Engineer: The target is an ABM domain-containing protein from an Armatimonadota bacterium: MYVVIRHFKVDPDMIDETAEVAKNKFLPDLVAIPGFKAYYQLHAGEDEIASVSVFADKAGADASERLARQCIEEHLPDVLLEPPVTIEGDVMIEEVAESFITRA

The starting design is an 85-residue minibinder: GKPPKNVTLVLDGSLSKRELMRILRIPRREYREHGNINVTVEFKSRLSEEQARKVFRYLKAYVAMGVISREKAKEIERRVRRAAQ

Predicted starting complex, target first:
Amino acid sequence: MYVVIRHFKVDPDMIDETAEVAKNKFLPDLVAIPGFKAYYQLHAGEDEIASVSVFADKAGADASERLARQCIEEHLPDVLLEPPVTIEGDVMIEEVAESFITRA
Amino acid sequence: GKPPKNVTLVLDGSLSKRELMRILRIPRREYREHGNINVTVEFKSRLSEEQARKVFRYLKAYVAMGVISREKAKEIERRVRRAAQ
Repeated sequence: MYVVIRHFKVDPDMIDETAEVAKNKFLPDLVAIPGFKAYYQLHAGEDEIASVSVFADKAGADASERLARQCIEEHLPDVLLEPPVTIEGDVMIEEVAESFITRA
Repeated sequence: GKPPKNVTLVLDGSLSKRELMRILRIPRREYREHGNINVTVEFKSRLSEEQARKVFRYLKAYVAMGVISREKAKEIERRVRRAAQ
């Protein structure tokens, strides 16, 4: 299990558009990556977005990073006001509530 | 030498949030394409406080990216504050 956490500084007036682009242009291809487990995009502050991506292994996470970069370049050029900050790694401890697993 | 490309931002209180954002993105695009730019501002009308805050956000980012100098950013900030009064 591999997780990628990314943090983005953006114009506050782009927050809604970043979510729209993620839903309509990014997620369809992201969910098709072998090993995809979960994705969360957060409104982390007035001018901040964070995302959490969960994959079975690093290879899927690396493919997702290439896809994300391509998507931003194509649909959200110059949206980032600072270089993104990435925290990623192998999962050491995983716990998921049973009710969360069955709610779909 | 590398003479800078002149980039003039025409700011106006009647601009929508998206129009202002598009104008404020011009220096980054020009810097990427030309590598050395000189940014100046012109005002068609007074700016709102919200518009001025957006300008300051972009200036801070552009100083950190090296798109404009800190001295140029301070000069632009002073003019924007006057236009927002």

Where do they meet?

Analyst: Every structure and binding effect here is computed, not measured. The site is acidic and made mostly of loops. From binder helix 1, K17 lies against target D13, R18 pairs with target E17, and M21 covers target D11 and M14. Binder R28 and R32 form salt bridges with target D78, and R28 also hydrogen-bonds to the target backbone at D78 and L80.

From helix 2, K54 pairs with target D11 and D13, R57 pairs with target E46 and D47, and Y58 hydrogen-bonds to target D11. Binder R57, Y58, A61 and M65 gather around target L81.

Engineer: Is making the binder substitutions R18A, R29E and R57Y bad news for binding?

Analyst: Yes, predicted binding suffers, and the starting design stays as the parent, the best so far. R18 and R57 give up the charges that pair with target E17, E46 and D47, while position 29, at the fringe of target D78, turns acidic. No reliable pose emerges. A poorer charge match is plausible, but the substitutions cannot be judged separately.

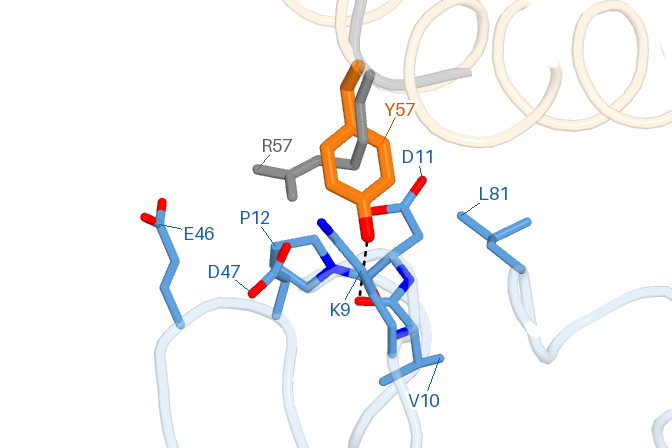
R57Y is shown with target residues including P12, E46, D47 and L81, with the old side chain gray, the new one orange and the target's residues blue. Only one of the repeated predictions is pictured each time, with dashes for its possible hydrogen bonds; some don't hold up in repeat predictions, and the text doesn't count them.

Engineer: What happens to affinity when R28K, K54S and R57K are introduced?

Analyst: Predicted affinity falls sharply, and the candidate has no dependable placement. Serine cannot replace K54's salt bridges to target D11 and D13. The lysines stay positive but lack arginine's broad hydrogen-bonding group, which may matter at target D78, E46 and D47.

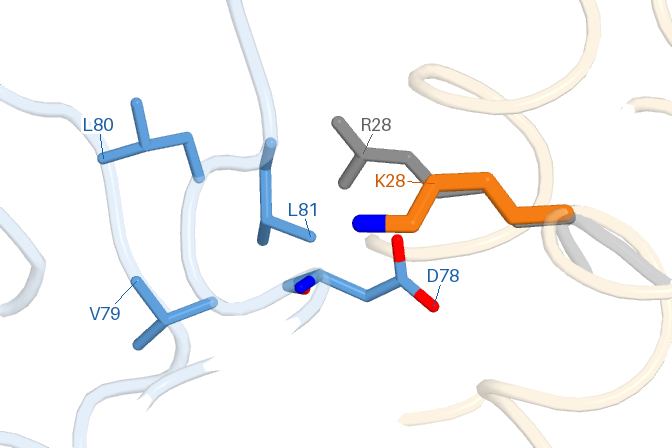
R28K is shown with target D78, V79, L80 and L81, with the candidate laid onto the parent's pose.

Engineer: Is A61V likely to strengthen binding?

Analyst: No, it is predicted to weaken it greatly. In the parent, A61 on helix 2 rests directly against target L81. With valine the docking is uncertain, so crowding is only an inference, but a branched side chain may not fit where a methyl group does.

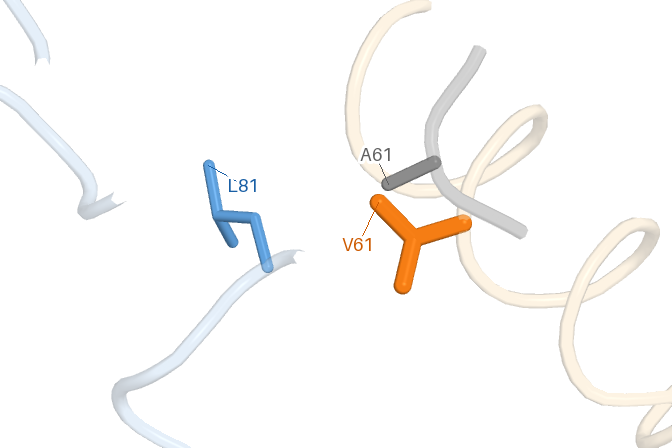
A61V is shown beside target L81.

Engineer: Does the A61G candidate enhance binding?

Analyst: No, computed binding is about the same, and the parent keeps alanine. Glycine only grazes target L81 and E82. Binder M65 shifts from target L81 to E82 and P83, binder A64 meets target E82, and R18 loses its bridge to target E17. These gains and losses seem to cancel.

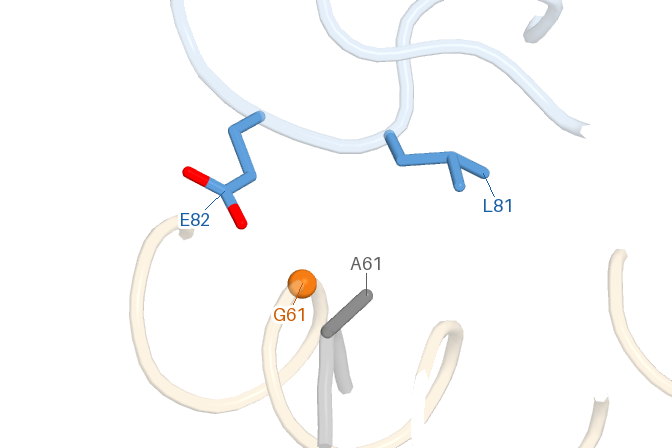
A61G is shown beside target L81 and E82.

Engineer: What is the net effect of giving the parent M65K?

Analyst: A large net loss in predicted binding, with no trustworthy pose. Methionine on helix 2 offers target L81 a nonpolar surface. A charged tip probably suits that leucine poorly, even on a target with so many acids.

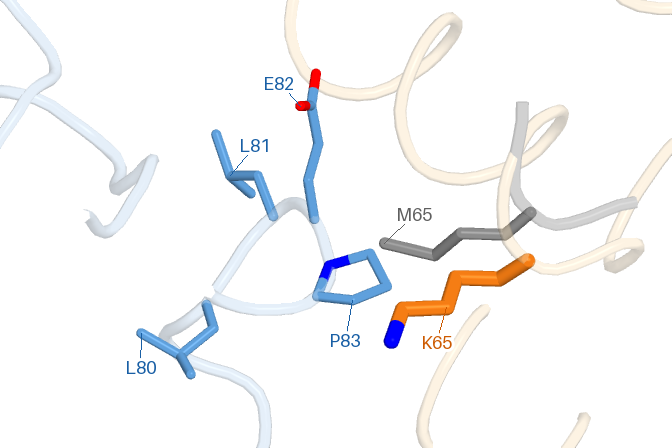
M65K is shown with target L80, L81, E82 and P83.

Engineer: Are I26K, R29K and M65Y together bad news for binding?

Analyst: No, good news: predicted binding rises greatly, and this candidate becomes the parent. Y65 keeps methionine's contact with target L81, extends across E82 and P83, and hydrogen-bonds to the E82 backbone. On helix 1, position 26 still makes no lasting contact and position 29 still only skims target D78.

Elsewhere, binder R25 gains a hydrogen bond to the target's P77 backbone, while R18 loses target E17 and R57 loses target L81. The tyrosine, with its broad ring and polar tip, looks the likeliest contributor, though this candidate does not isolate it.

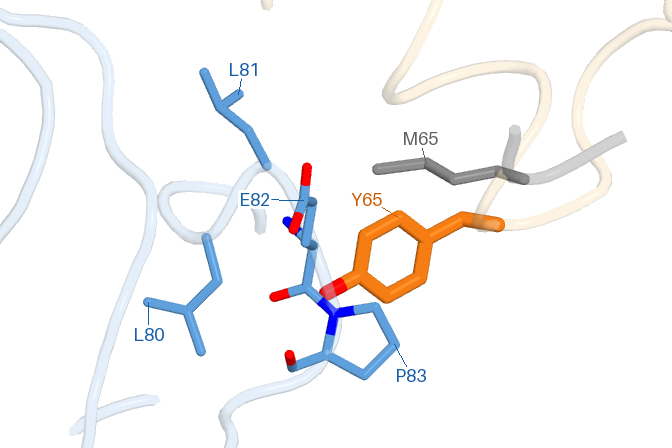
M65Y is shown with target L80, L81, E82 and P83.

Engineer: What happens to affinity when A61F goes into this new parent?

Analyst: Modelled affinity drops steeply, and the binder finds no convincing position. A bulky ring replaces the methyl group facing target L81. As with valine, the likely trouble is space, however well the hydrophobic chemistry might suit leucine.

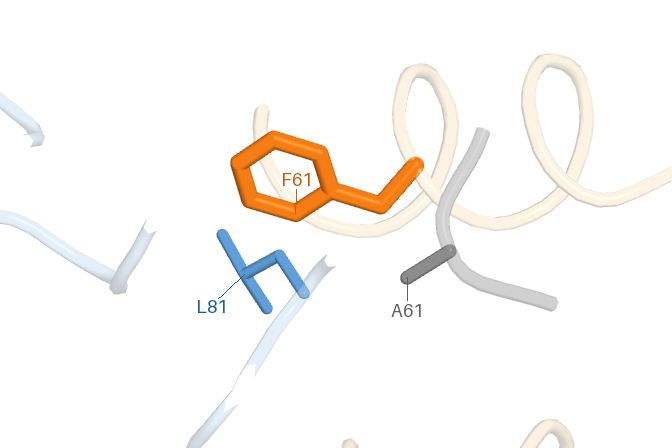
A61F is shown beside target L81.

Engineer: Are K17F, R25L and R32K likely to strengthen binding?

Analyst: No, binding is expected to be much weaker. F17 still lies against target D13, K32 keeps the bridge to target D78, and R18 regains target E17. L25 touches target D78 but cannot make arginine's hydrogen bond to the P77 backbone. Losing that bond and some of helix 1's positive charge may explain the result.

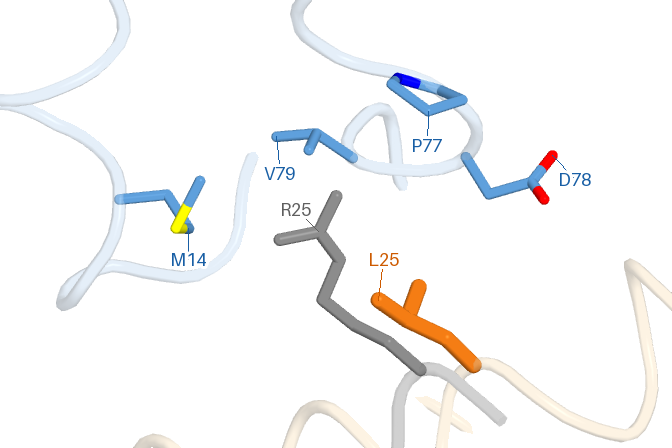
R25L is shown with target M14, P77, D78 and V79.

Engineer: Does the candidate with K17H, M21S and R28K enhance binding?

Analyst: No, it greatly reduces predicted binding. H17 hardly reaches target D13, and S21 trades methionine's cover of target D11 and M14 for a hydrogen bond to D11. K28 merely brushes the loop that arginine holds through backbone bonds and a salt bridge. Binder R25 also leaves the target's P77 backbone to lean on M14 and D78. Helix 1 appears to loosen in several places at once.

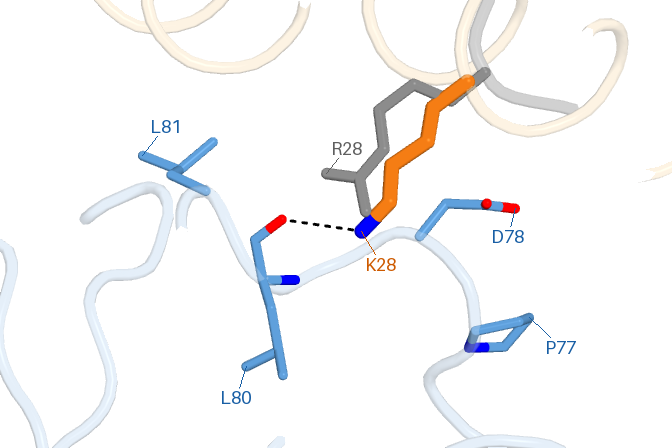
R28K is shown with target P77, D78, L80 and L81.

Engineer: What is the net effect of R28E, Y58F and A64N?

Analyst: A heavy loss in computed binding, without a credible pose. E28 puts a negative charge where arginine pairs with target D78, and F58 lacks the hydroxyl that bonds to target D11. Either could be costly. The parent's A64 is only marginally in contact with target L81, and asparagine's share is unclear.

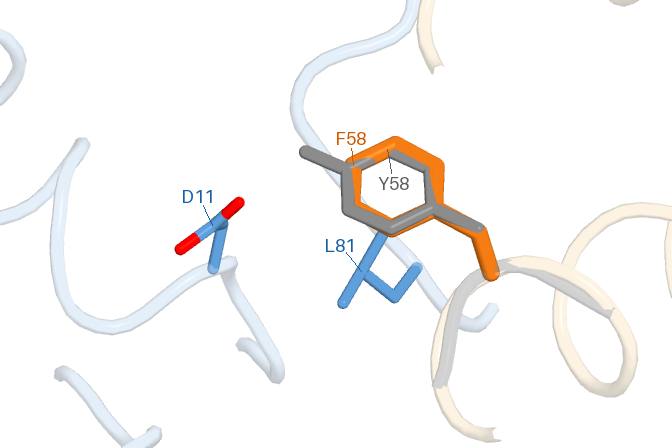
Y58F is shown with target D11 and L81, with the candidate laid onto the parent's pose.

Engineer: Do R25M, R57Y and A64Q spell trouble for binding?

Analyst: Yes, predicted binding suffers badly. Y57 lies against target V10, D11, P12, D47 and L81 and bonds to the V10 backbone, but the salt bridges to E46 and D47 are gone. M25 touches target D78 in place of bonding to P77, and Q64 reaches target E82. Binder K17 also slips off target D13, and Y58 off target L81. The added packing apparently cannot repay the lost interactions.

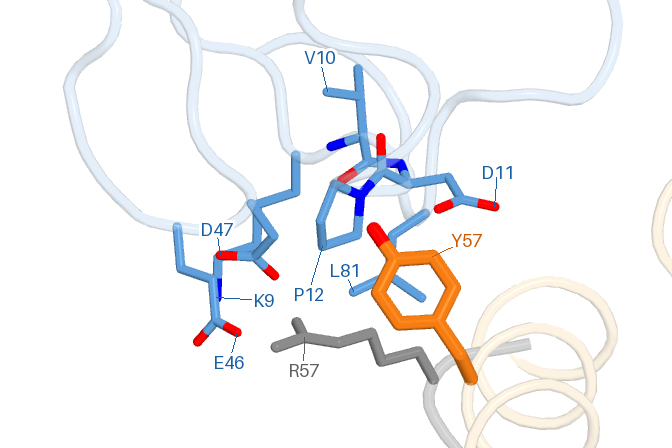
R57Y is shown with target residues including V10, D11, P12, E46, D47 and L81.

Engineer: What happens to affinity with V41L?

Analyst: Predicted affinity holds steady, and the parent keeps valine. Position 41 is on binder strand 2, where neither side chain has a persistent contact with the target.

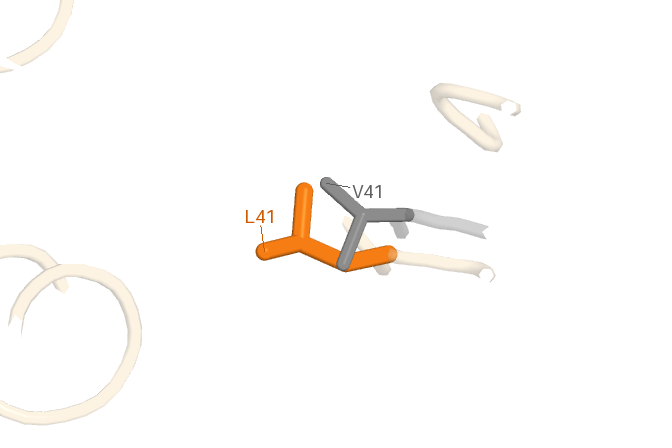
V41L is shown, with no target residue near enough to draw.

Engineer: Is M21I likely to strengthen binding?

Analyst: Yes, it is predicted to, and this candidate becomes the parent. Isoleucine covers target D11 and M14 as methionine does. Binder K17 gains a salt bridge to target D13, although binder E50 also comes close to that like-charged residue. A stiffer hydrophobic side chain may seat helix 1 better, but the contacts at position 21 do not themselves explain the gain.

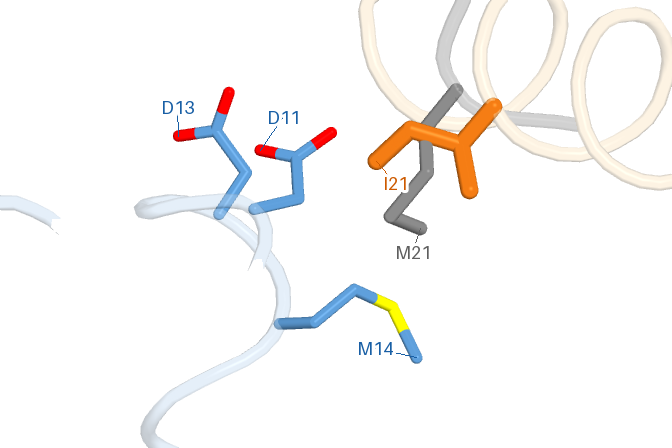
M21I is shown with target D11, D13 and M14.

Engineer: Does combining R32V, A61I and Y65Q enhance binding?

Analyst: No, modelled binding is much reduced, and the pose is unresolved. Valine cannot pair with target D78, isoleucine adds bulk facing target L81, and glutamine removes the ring lying along target L81 to P83. Crowding would fit the other enlargements of position 61, but any of these could contribute.

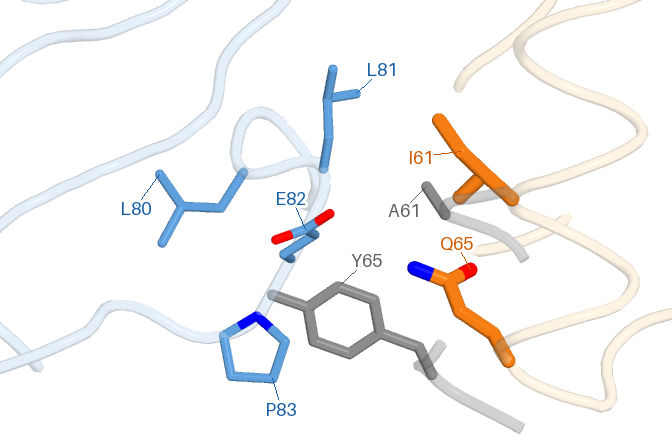
Y65Q and A61I are shown with target L80, L81, E82 and P83.

Engineer: What is the net effect of Y58K alone?

Analyst: A large predicted loss, with no settled arrangement on the target. Y58 hydrogen-bonds to target D11 while its ring contacts both D11 and L81. Lysine could in principle pair with the aspartate, but it probably cannot replace the ring's packing.

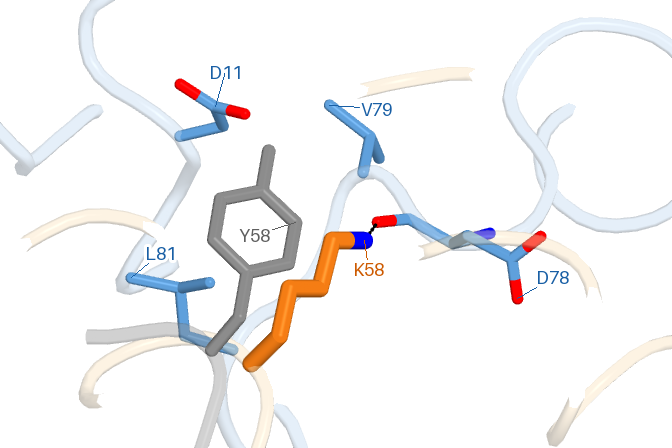
Y58K is shown with target D11, D78, V79 and L81.

Engineer: Is the set R32F, Y58N and A64G bad news?

Analyst: Yes, computed binding suffers severely, and the docking is unreliable. F32 cannot form the bridge to target D78, and N58 is probably too short to span target D11 and L81. G64 gives up only a faint contact with that leucine, though glycine can also destabilize a helix.

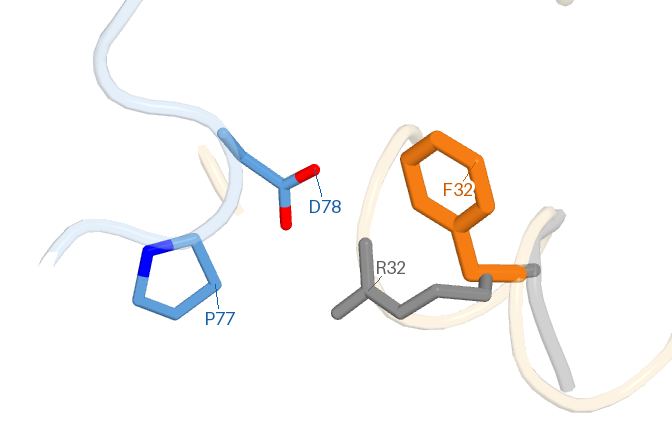
R32F is shown with target P77 and D78, with the candidate laid onto the parent's pose.

Engineer: What happens to affinity when R79Q is introduced?

Analyst: It is predicted to stay about level, so the parent is unchanged. Binder position 79 is on helix 3, and neither residue engages the target steadily. Positive charge seems to matter little this far from the contacts.

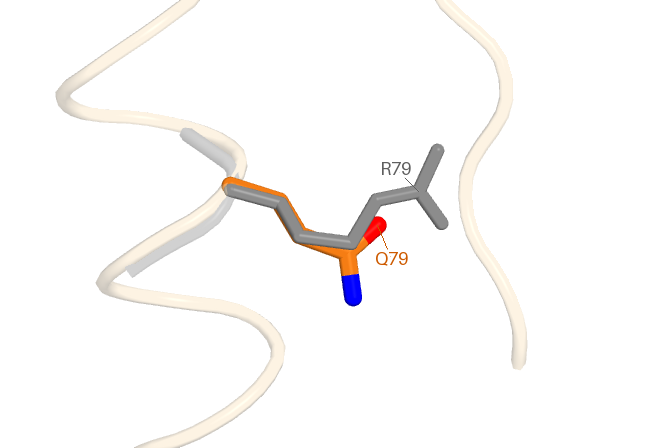
R79Q is shown, with no target residue near enough to draw.

Engineer: Is R28F likely to strengthen binding?

Analyst: No, the prediction is for far weaker binding. Phenylalanine rests against target D78 and L81 but loses the D78 salt bridge and the backbone bonds at D78 and L80. Binder R57 regains target L81 and Y65 adds a bond to the target's L80 backbone, without making up the difference. This lone substitution suggests that arginine's polar contacts are what count here.

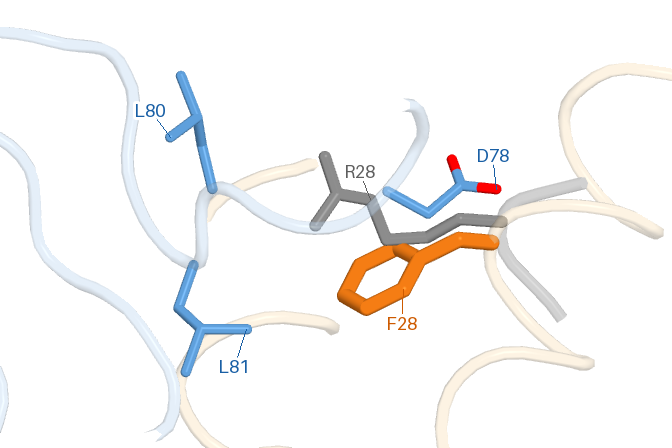
R28F is shown with target D78, L80 and L81.

Engineer: Does the Y65M candidate enhance binding?

Analyst: No, it sharply reduces predicted binding. Methionine retains target L81 but loses E82 and P83, including the backbone hydrogen bond, while binder R57 returns to target L81. Because binder K26 and K29 remain, this reversal isolates the tyrosine and supports its part in the earlier gain.

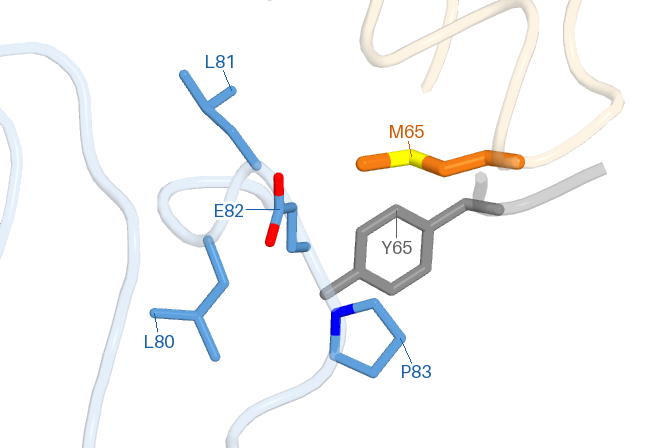
Y65M is shown with target L80, L81, E82 and P83.

Engineer: Which design is best overall?

Analyst: The one carrying I26K, R29K, M65Y and M21I. Its modelled interface is confident, and its predicted binding is far better than the starting design's. Its sequence is: GKPPKNVTLVLDGSLSKRELIRILRKPRKEYREHGNINVTVEFKSRLSEEQARKVFRYLKAYVAYGVISREKAKEIERRVRRAAQ

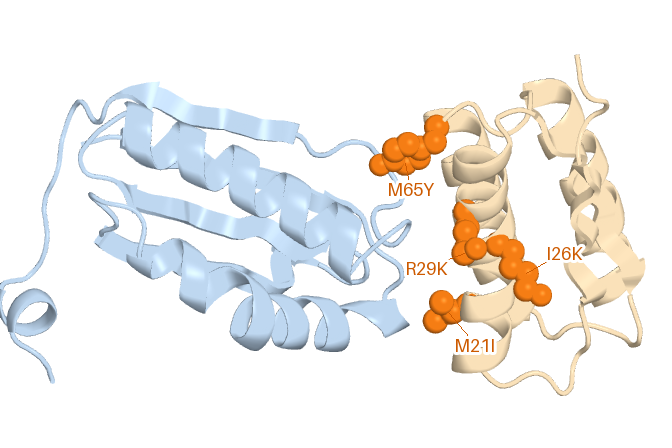
The whole final complex is shown with the target pale blue, the binder pale orange and the side chains that differ from the start as orange spheres.

Engineer: So what does this target want from a binder?

Analyst: The predictions favor positive side chains placed against its acids. The clearest case is arginine at binder position 28, which pairs with target D78 and holds the neighboring backbone. Binder K17, R32, K54 and R57 supply further salt bridges, and R25 bonds to the target's P77 backbone, though these change only in groups and their individual worth is uncertain.

Around target L81, the predictions favor tyrosine at binder position 58 to reach target D11, tyrosine at 65 to extend over target E82 and P83, and a tiny residue at 61, either alanine or glycine. Isoleucine is preferred to methionine at 21, against target D11 and M14. They argue against enlarging 61, putting lysine at 58 or 65, or trading the interface arginines' salt bridges and hydrogen bonds for nonpolar contact.